Supplementary Note: Residue replacements in a nanobody directed at a TIGR02444 family protein

The target is a TIGR02444 family protein from Hyphomicrobiales, and the binder is a nanobody of 116 residues.

Target sequence: MQESSSFWNFSLRFYAAPGVADACLDLQDRFGVDVNILLYLLWQAQRGRRLAKTEVEQLIALSQDWQLHVVRPLRDARRFLKDPGPIWSSPEVASLRQRLKQEELIAEHLQQDAMEAAFSNPGEADDRVVAAKANCEAYAGILKVNFPDQQLATLSASLSRQP
Starting nanobody sequence: QVQLVESGGGLVQPRGSLRLSCAASGFGFSSFSMSWYRQAPGKEREMVSTIEARDGKTNYSDSVKGRFTISRDNAKNTVYLHMNSLKPEDTAVYYCNAEFQFSNPWGQGTQVTVSS

Predicted structure:
Amino acid sequence: MQESSSFWNFSLRFYAAPGVADACLDLQDRFGVDVNILLYLLWQAQRGRRLAKTEVEQLIALSQDWQLHVVRPLRDARRFLKDPGPIWSSPEVASLRQRLKQEELIAEHLQQDAMEAAFSNPGEADDRVVAAKANCEAYAGILKVNFPDQQLATLSASLSRQP
Amino acid sequence: QVQLVESGGGLVQPRGSLRLSCAASGFGFSSFSMSWYRQAPGKEREMVSTIEARDGKTNYSDSVKGRFTISRDNAKNTVYLHMNSLKPEDTAVYYCNAEFQFSNPWGQGTQVTVSS
Repeated sequence: MQESSSFWNFSLRFYAAPGVADACLDLQDRFGVDVNILLYLLWQAQRGRRLAKTEVEQLIALSQDWQLHVVRPLRDARRFLKDPGPIWSSPEVASLRQRLKQEELIAEHLQQDAMEAAFSNPGEADDRVVAAKANCEAYAGILKVNFPDQQLATLSASLSRQP
Repeated sequence: QVQLVESGGGLVQPRGSLRLSCAASGFGFSSFSMSWYRQAPGKEREMVSTIEARDGKTNYSDSVKGRFTISRDNAKNTVYLHMNSLKPEDTAVYYCNAEFQFSNPWGQGTQVTVSS
């Protein structure tokens, strides 16, 4: 039996597709994008849903404290421990880093579960490609930026290859 | 489906050399940092080496610096670990790892045994 298309399962498949991780990280690094919000918007676009600005604002509000106080600190600790200097390079520290990665994954999953539970059927019906552009532009507008066409094209092309 | 498959392990004499390979499939290989880890019986898995996707920066644990070299071939979706001056302490199962934001895939491992 095929598992239903949950937001987490979409994220696993989509993020692994060629070019997607680079596009997501570029938007995060340049514009402060929360990749979980971006992936949610693309997931809903795949489902033919175009979200209102107020719905995107609600996703941001739901996520921001969790990101600030849980996800980001875990990620920052894990990233530091990748090359923490000679004093901290023992196998036990490497093991700690792997445990932190597991907790970070749990925290990401919990955020996505909360986002998925926040709406039963958000937005209005629209074509997948139109919805993807509109959803990303709504998020960019709230952030007061414009996303580069290259990154949007990469994400749209990868979305079209999804079942 | 994401797959990482290690190969190249075996039995080798002290001060010998081996090259491990990790063939990757089912994801955009060039976009992800790759790592080698190892685990000896009864011990926790430890980092050996990493190679970054974006700038190719490499890092090594102190126990292998100067003896091991990590490299990647994006055209072949493969990461390598060149192991020189092997010691009995290097005996372990070696694992390939890719760090995604939403998953942490591992290979099944390849055994390296260094014995007199």

All structures and outcomes below are computed: each effect is read from a model's predicted interface, and none has been tested by experiment. Residues are numbered sequentially along each chain as shown, not by an antibody numbering scheme.

1. G28A. The G28A variant's engagement with the target likely fades, and by a large margin. Position 28 lies in the binder's CDR1, where the glycine forms a backbone-to-backbone hydrogen bond with A16 on a target helix. With alanine, the model finds no dependable placement for the residue. Alanine has a backbone too, so the bond is not lost for want of a chemical group; the added methyl may instead crowd a tight contact. The starting design remains the best design so far.

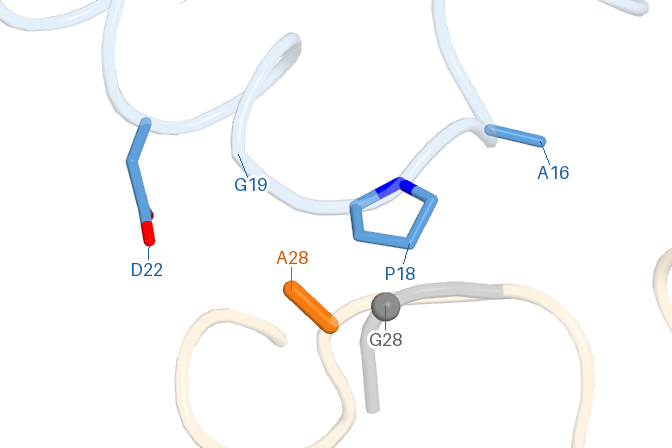
Close-up of G28A, with the old side chain in gray, the new one in orange and target residues A16, P18, G19 and D22 in blue. These views use one predicted model apiece and draw its polar contacts as dashes; the description keeps to bonds found in a majority of the models.

2. S31W and F102W. This pair is worth a look, because it is predicted to impair binding to the target severely. In the best design so far, S31 in CDR1 hydrogen-bonds to target residue D22, while F102 in CDR3 sits against W8, Y15, V35, N36, L39 and E108. Neither tryptophan is placed reliably. Two larger side chains may be more than these sites accommodate, but the pair does not show which replacement matters more. Neither is carried forward.

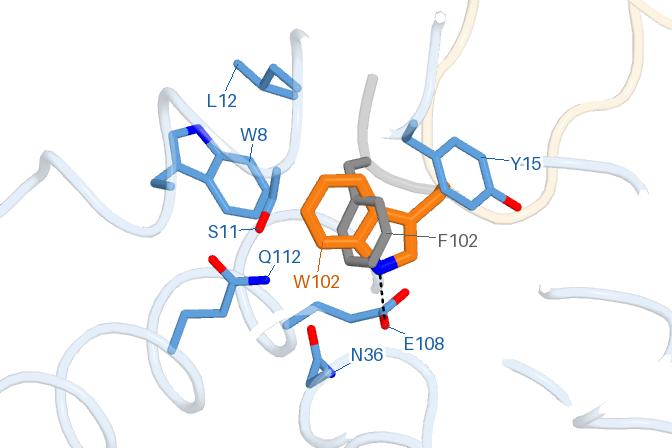
Close-up of F102W, with target residues W8, S11, L12, Y15, N36, E108 and Q112.

3. T50D and Q101R. The predicted binding call for this pair against the target is a gain. T50, in CDR2, has no steady target contact, whereas D50 rests against K82. In CDR3, Q101 touches Y15 and V35 and hydrogen-bonds to E108; R101 keeps the two packing contacts, forms a salt bridge with E108 and hydrogen-bonds to Q28, although it also lies near the like-charged R75. N97 and N104 gain hydrogen bonds to K101, while F100 loses its backbone bond to that residue and F102 gives up V35 and N36. Better charge pairing is a plausible reason, with the credit unresolved between the two. Both replacements enter the best design so far.

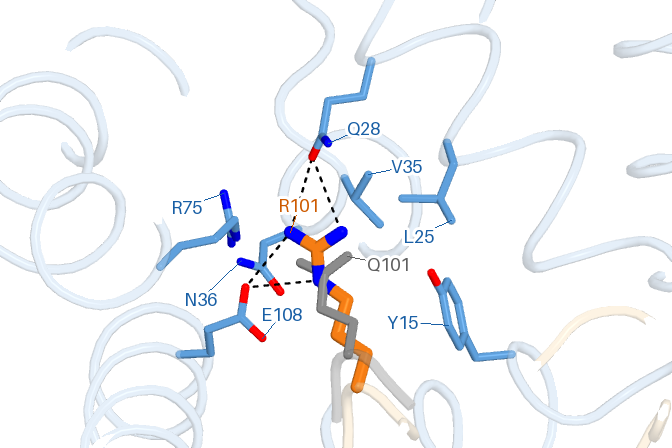
Close-up of Q101R, with target residues Y15, L25, Q28, V35, N36, R75 and E108.

4. S31L and S103R. The engagement of this variant with the target likely fades, again by a large margin. S31 in CDR1 hydrogen-bonds to target residue D22, and S103 in CDR3 only grazes L12 and L105. The model places neither new side chain with confidence. Leucine cannot make the serine side chain's hydrogen bonds, which may contribute, but the effect of arginine at 103 is not separated from it. The best design so far keeps both serines.

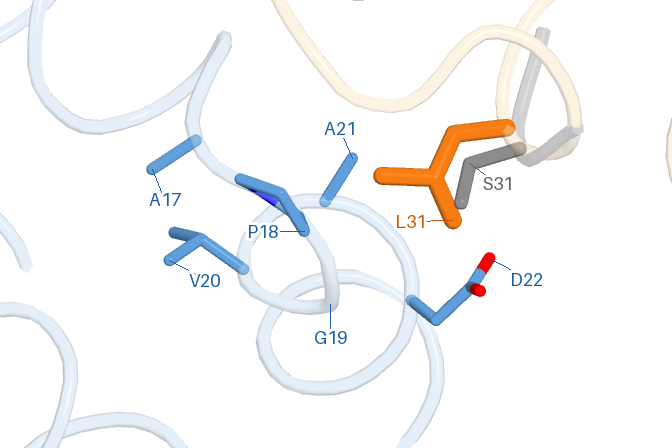
Close-up of S31L, the variant laid onto the earlier design's pose, with target residues A17, P18, G19, V20, A21 and D22.

5. E99R. This replacement is worth a look, because it is predicted to impair binding to the target severely. E99 is a CDR3 residue that forms salt bridges with R78 and R97 on the target's helices. Arginine reverses the charge, and its position at the interface is no longer well defined in the model. A positive side chain facing two target arginines would be expected to meet repulsion where the glutamate finds attraction. E99 stays in the best design so far.

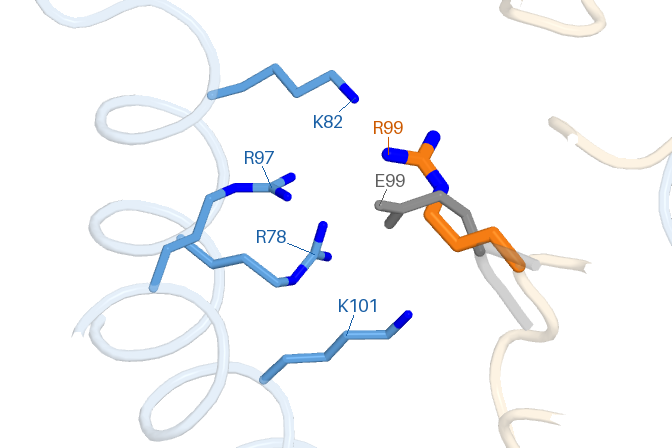
Close-up of E99R, with target residues R78, K82, R97 and K101.

6. E99Y and F100K. The predicted binding call for this pair against the target is a loss. In CDR3, E99 gives up its salt bridges with R78 and R97; Y99 instead packs against K101 and L105 and hydrogen-bonds to the backbone of K101. F100 rests on L12, Y15 and A16, whereas K100 makes only slight contact with A16 and L105. The whole pose shifts, and CDR1 loses the G28 bond to A16, the S31 bond to D22 and the packing of F32 on Y15. Lysine's charge may suit the largely nonpolar surroundings of F100 poorly, though the pair leaves the responsibility shared. The best design so far is unchanged.

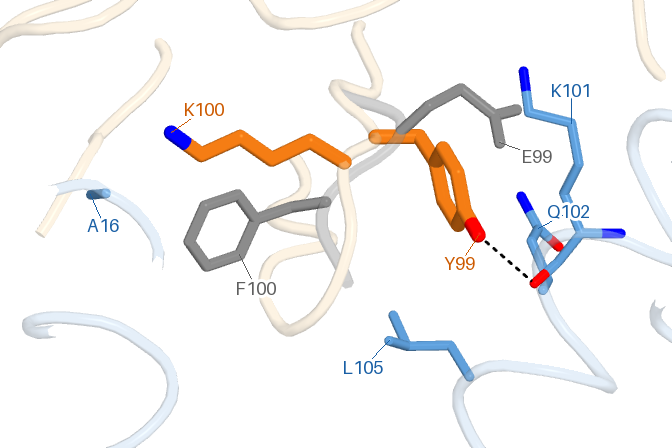
Close-up of E99Y and F100K, the old binder laid onto the new pose, with target residues A16, K101, Q102 and L105.

7. F102G. The F102G variant's engagement with the target likely fades, and the drop is large. In the best design so far, F102 in CDR3 lies against W8, S11, L12, Y15 and L39, a mostly nonpolar patch on the target's helices. Glycine has no side chain to cover that patch, and the model gives it no settled position. Losing the aromatic ring is the likely reason. F102 is retained.

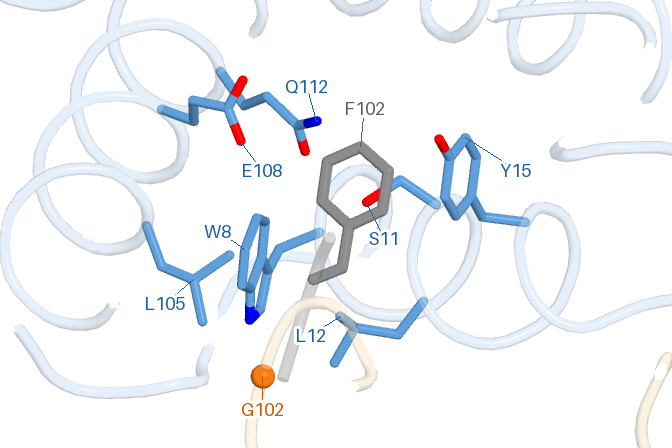
Close-up of F102G, with target residues W8, S11, L12, Y15, L105, E108 and Q112.

8. S33N and F102R. This pair is worth a look, because it is predicted to impair binding to the target severely. S33 in CDR1 has only marginal contact with target residue K82, while F102 packs among W8, S11, L12, Y15 and L39. No trustworthy position emerges for N33 or R102. A charged arginine would be expected to sit less comfortably than phenylalanine in that mostly nonpolar patch, but the contribution of S33N cannot be told apart. Neither replacement is kept.

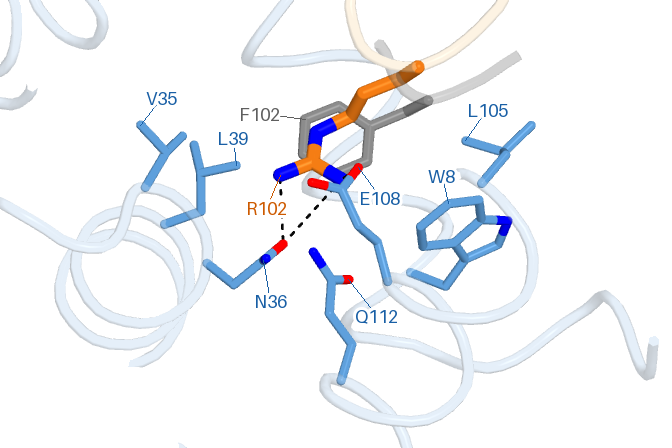
Close-up of F102R, with target residues W8, V35, N36, L39, L105, E108 and Q112.

9. F32Y and D50Y. The predicted binding call for this pair against the target is a loss. F32 in CDR1 packs on Y15 and A21; Y32 keeps both contacts and adds a hydrogen bond to the backbone of Y15. In CDR2, D50 and Y50 both rest against K82. R54 also gains a salt bridge with D22, and N59 a hydrogen bond to D83, so the contacts alone do not explain the decline. Removing a negative charge beside K82 may be part of it. F32 and D50 remain in the best design so far.

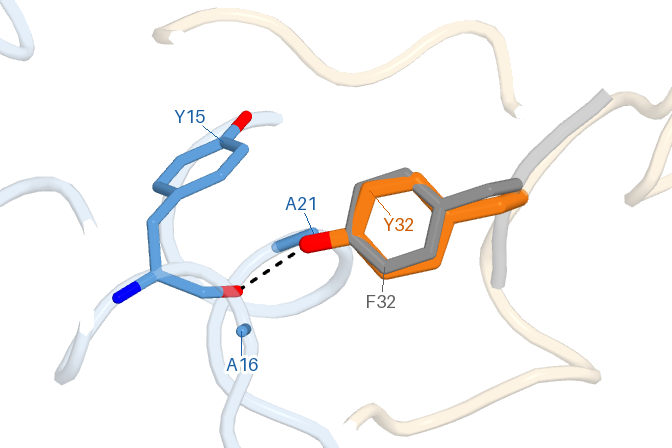
Close-up of F32Y, with target residues Y15, A16 and A21.

10. S33D and F102Y. The engagement of this variant with the target likely intensifies. In CDR1, S33 only grazes K82, whereas D33 forms a salt bridge with it. In CDR3, Y102 preserves the packing of F102 on W8, S11, L12, Y15 and L39 and adds a hydrogen bond to N36. Opposite charge at one site and a polar group on a retained aromatic ring at the other both fit the result, but their shares are not separated. Both replacements join the best design so far.

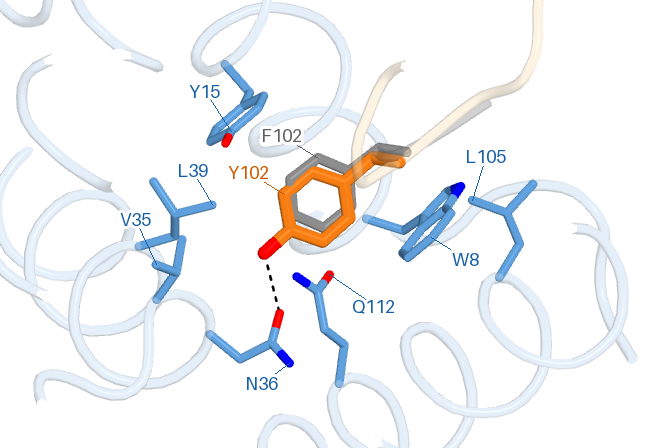
Close-up of F102Y, with target residues W8, Y15, V35, N36, L39, L105 and Q112.

11. Y102I. This replacement is worth a look, because it is predicted to impair binding to the target severely. Y102 packs on W8, S11, L12, Y15 and L39 and hydrogen-bonds to N36. Isoleucine is nonpolar but has neither an aromatic ring nor a hydroxyl, and the model cannot place it convincingly. The result suggests that greasiness alone does not satisfy this site. Y102 stays in the best design so far.

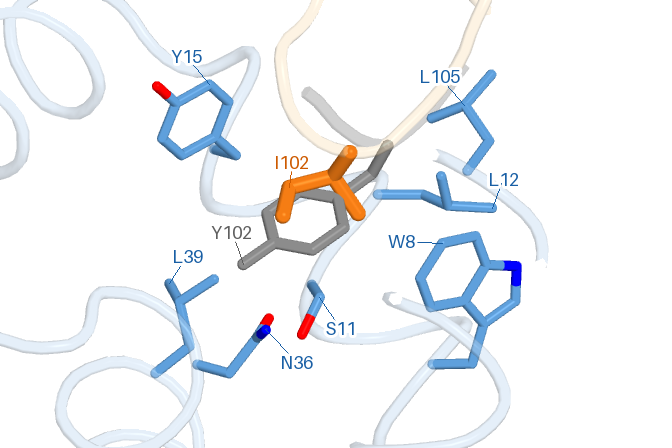
Close-up of Y102I, with target residues W8, S11, L12, Y15, N36, L39 and L105.

12. G28S and Y102Q. The predicted binding call for this pair against the target is a large loss. G28 in CDR1 shares a backbone-to-backbone hydrogen bond with A16, and Y102 in CDR3 combines aromatic packing with a hydrogen bond to N36. Neither S28 nor Q102 has a clear modelled position. Glutamine is polar but lacks the ring, a likely handicap beside W8 and Y15; serine at 28 may also do harm, and the pair does not apportion the loss. Both original residues are retained.

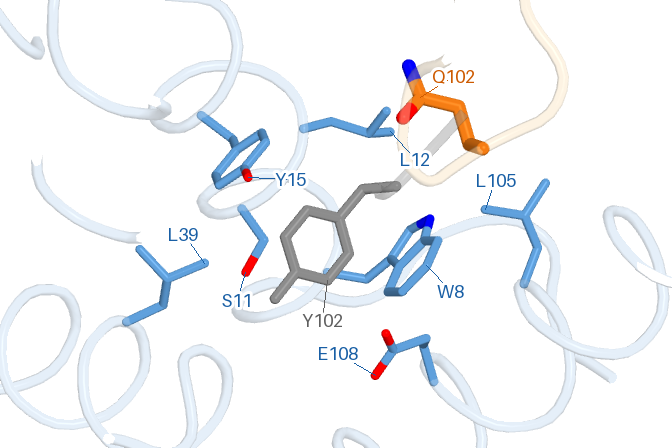
Close-up of Y102Q, the variant laid onto the earlier design's pose, with target residues W8, S11, L12, Y15, L39, L105 and E108.

13. S103T and N104V. The engagement of this variant with the target likely fades by a large margin. Both positions are in CDR3. T103 makes the same slight contact with L12 and L105 as S103 does, whereas V104 loses the hydrogen bonds that N104 makes to Q98 and K101 and finds no steady partner. Valine's nonpolar side chain cannot replace that polar pairing, a plausible reason for the drop, although S103T is not tested separately. The best design so far keeps S103 and N104.

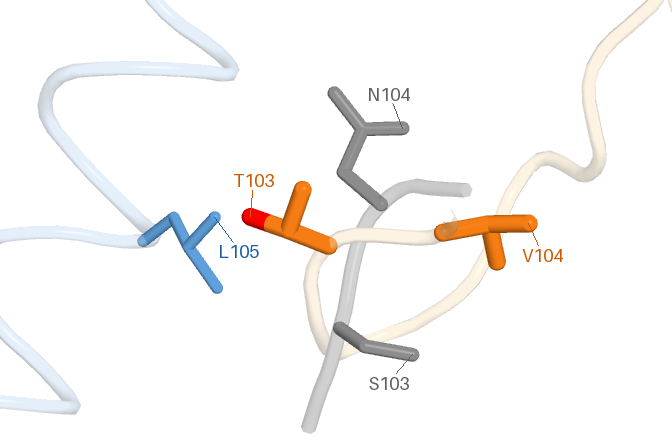
Close-up of S103T and N104V, the old binder laid onto the new pose, with target residue L105.

14. F32W. This replacement is worth a look, because it is predicted to impair binding to the target. F32 in CDR1 packs on Y15, A16 and A21, all on the target's helices. W32 retains only the contact with A16. The larger ring system probably fits this small site less well than phenylalanine does. F32 remains in the best design so far.

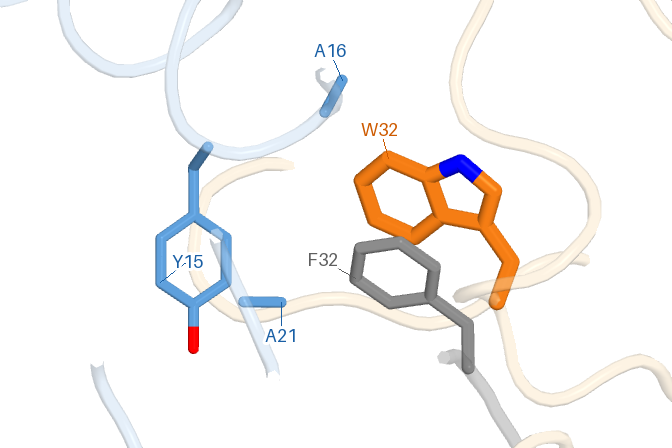
Close-up of F32W, with target residues Y15, A16 and A21.

15. F100N. The predicted binding call for F100N against the target is a gain. F100 in CDR3 rests on A16, while N100 packs on Y15 and makes a hydrogen bond to K101 through its own backbone. Elsewhere, R54 gains packing on L25 and N104 a hydrogen bond to Q102, but S31 loses its bond to D22 and F32 its contacts with Y15 and A21. The new polar contacts may outweigh those losses, though the contact list does not settle the matter. N100 is carried into the best design so far.

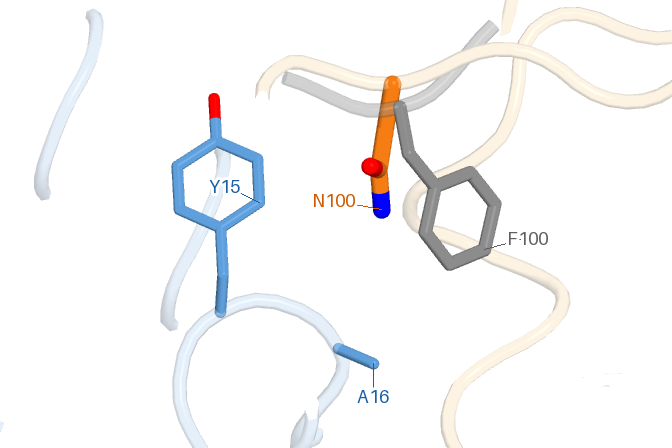
Close-up of F100N, with target residues Y15 and A16.

16. E99I. The E99I variant's engagement with the target likely remains steady. E99 has salt bridges with R78 and R97 and packs on K101; I99 exchanges these for packing on K101, Q102 and L105. The pose shifts: D33 moves its salt bridge from K82 to K101, E52 gains one with K82, and both the E46 packing on P91 and the N100 backbone bond to K101 disappear. New nonpolar and charged contacts may offset those lost. With no predicted advantage, the replacement is not carried forward.

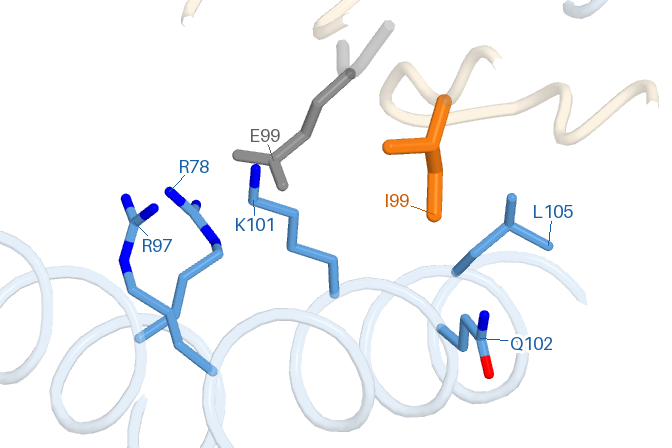
Close-up of E99I, with target residues R78, R97, K101, Q102 and L105.

17. E52A and Y102W. This pair is worth a look, because it is predicted to impair binding to the target severely. E52 in CDR2 only brushes K82, and A52 has no steady contact. In CDR3, W102 touches more of the target than Y102, adding L12, V35 and E108, but exchanges the hydrogen bond to N36 for packing. D33 also loses its salt bridge with K82. Weaker charge pairing around K82 may contribute, yet the broader tryptophan contacts leave the size of the loss unexplained. E52 and Y102 stay.

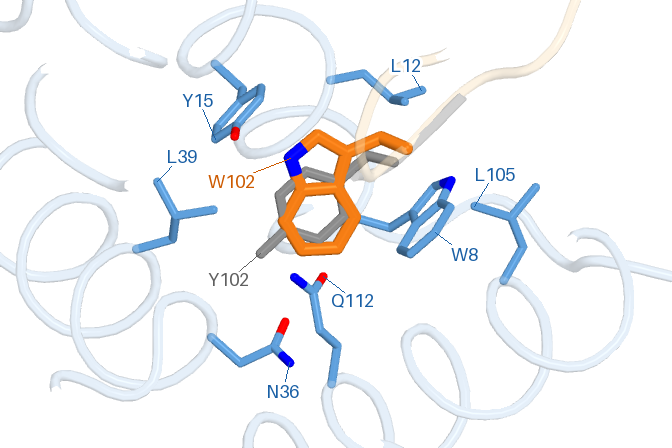
Close-up of Y102W, with target residues W8, L12, Y15, N36, L39, L105 and Q112.

18. Y102K and S103R. The predicted binding call for this pair against the target is a loss. K102 still packs on W8, S11, L12 and Y15, but gives up L39 and the hydrogen bond to N36. R103 packs on L12, which S103 only grazes, and Y37 gains contact with Q98. Two added positive charges beside a mostly nonpolar patch are a likely burden, without showing which costs more. Neither replacement is adopted.

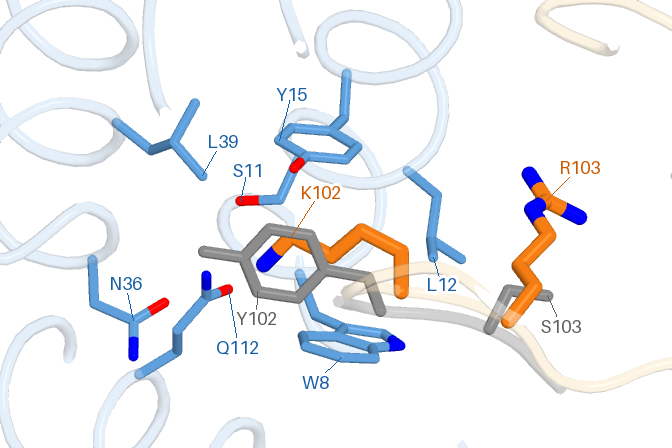
Close-up of Y102K and S103R, with target residues W8, S11, L12, Y15, N36, L39 and Q112.

The overall best is the F100N variant, which also carries T50D, Q101R, S33D and F102Y. Its predicted binding is far stronger than that of the starting design, and its modelled interface is confident.

Final nanobody sequence: QVQLVESGGGLVQPRGSLRLSCAASGFGFSSFDMSWYRQAPGKEREMVSDIEARDGKTNYSDSVKGRFTISRDNAKNTVYLHMNSLKPEDTAVYYCNAENRYSNPWGQGTQVTVSS

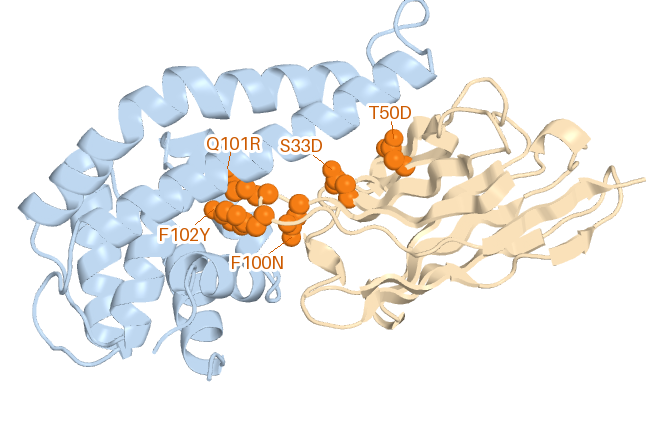
The whole final complex, with the target in pale blue, the binder in pale orange and the side chains that differ from the start as orange spheres.

What this target wants from a binder, as far as the predictions show, is an aromatic anchor surrounded by well-matched charges. At binder position 102, they favor a single aromatic ring against W8, S11, Y15 and L39, with tyrosine also reaching N36. Glycine and isoleucine fail there on their own; glutamine, lysine, arginine and tryptophan do poorly too, but only in pairs. At position 32, phenylalanine is favored over tryptophan, while the case against tyrosine is clouded by D50Y.

The target's basic residues R78, K82, R97 and K101 favor acidic partners. Aspartates at 33 and 50 appear in improved designs, though each arrives with another replacement. At 99, glutamate and isoleucine are predicted to perform alike, so a negative charge is not essential, but arginine is strongly disfavored. R101 offers a salt bridge to E108 despite its closeness to R75; its separate value is unknown.

Polar contacts complete the picture. The predictions favor asparagine over phenylalanine at 100 and support keeping asparagine at 104, where valine, tested together with S103T, loses its partners. Glycine at 28 is best left alone: alanine is strongly disfavored, and serine fares badly alongside Y102Q. Serine at 31 is also the safer choice, although both of its replacements were tested in pairs. Above all, the predictions advise against placing positive charge opposite the target's arginines, or giving up the aromatic ring at 102.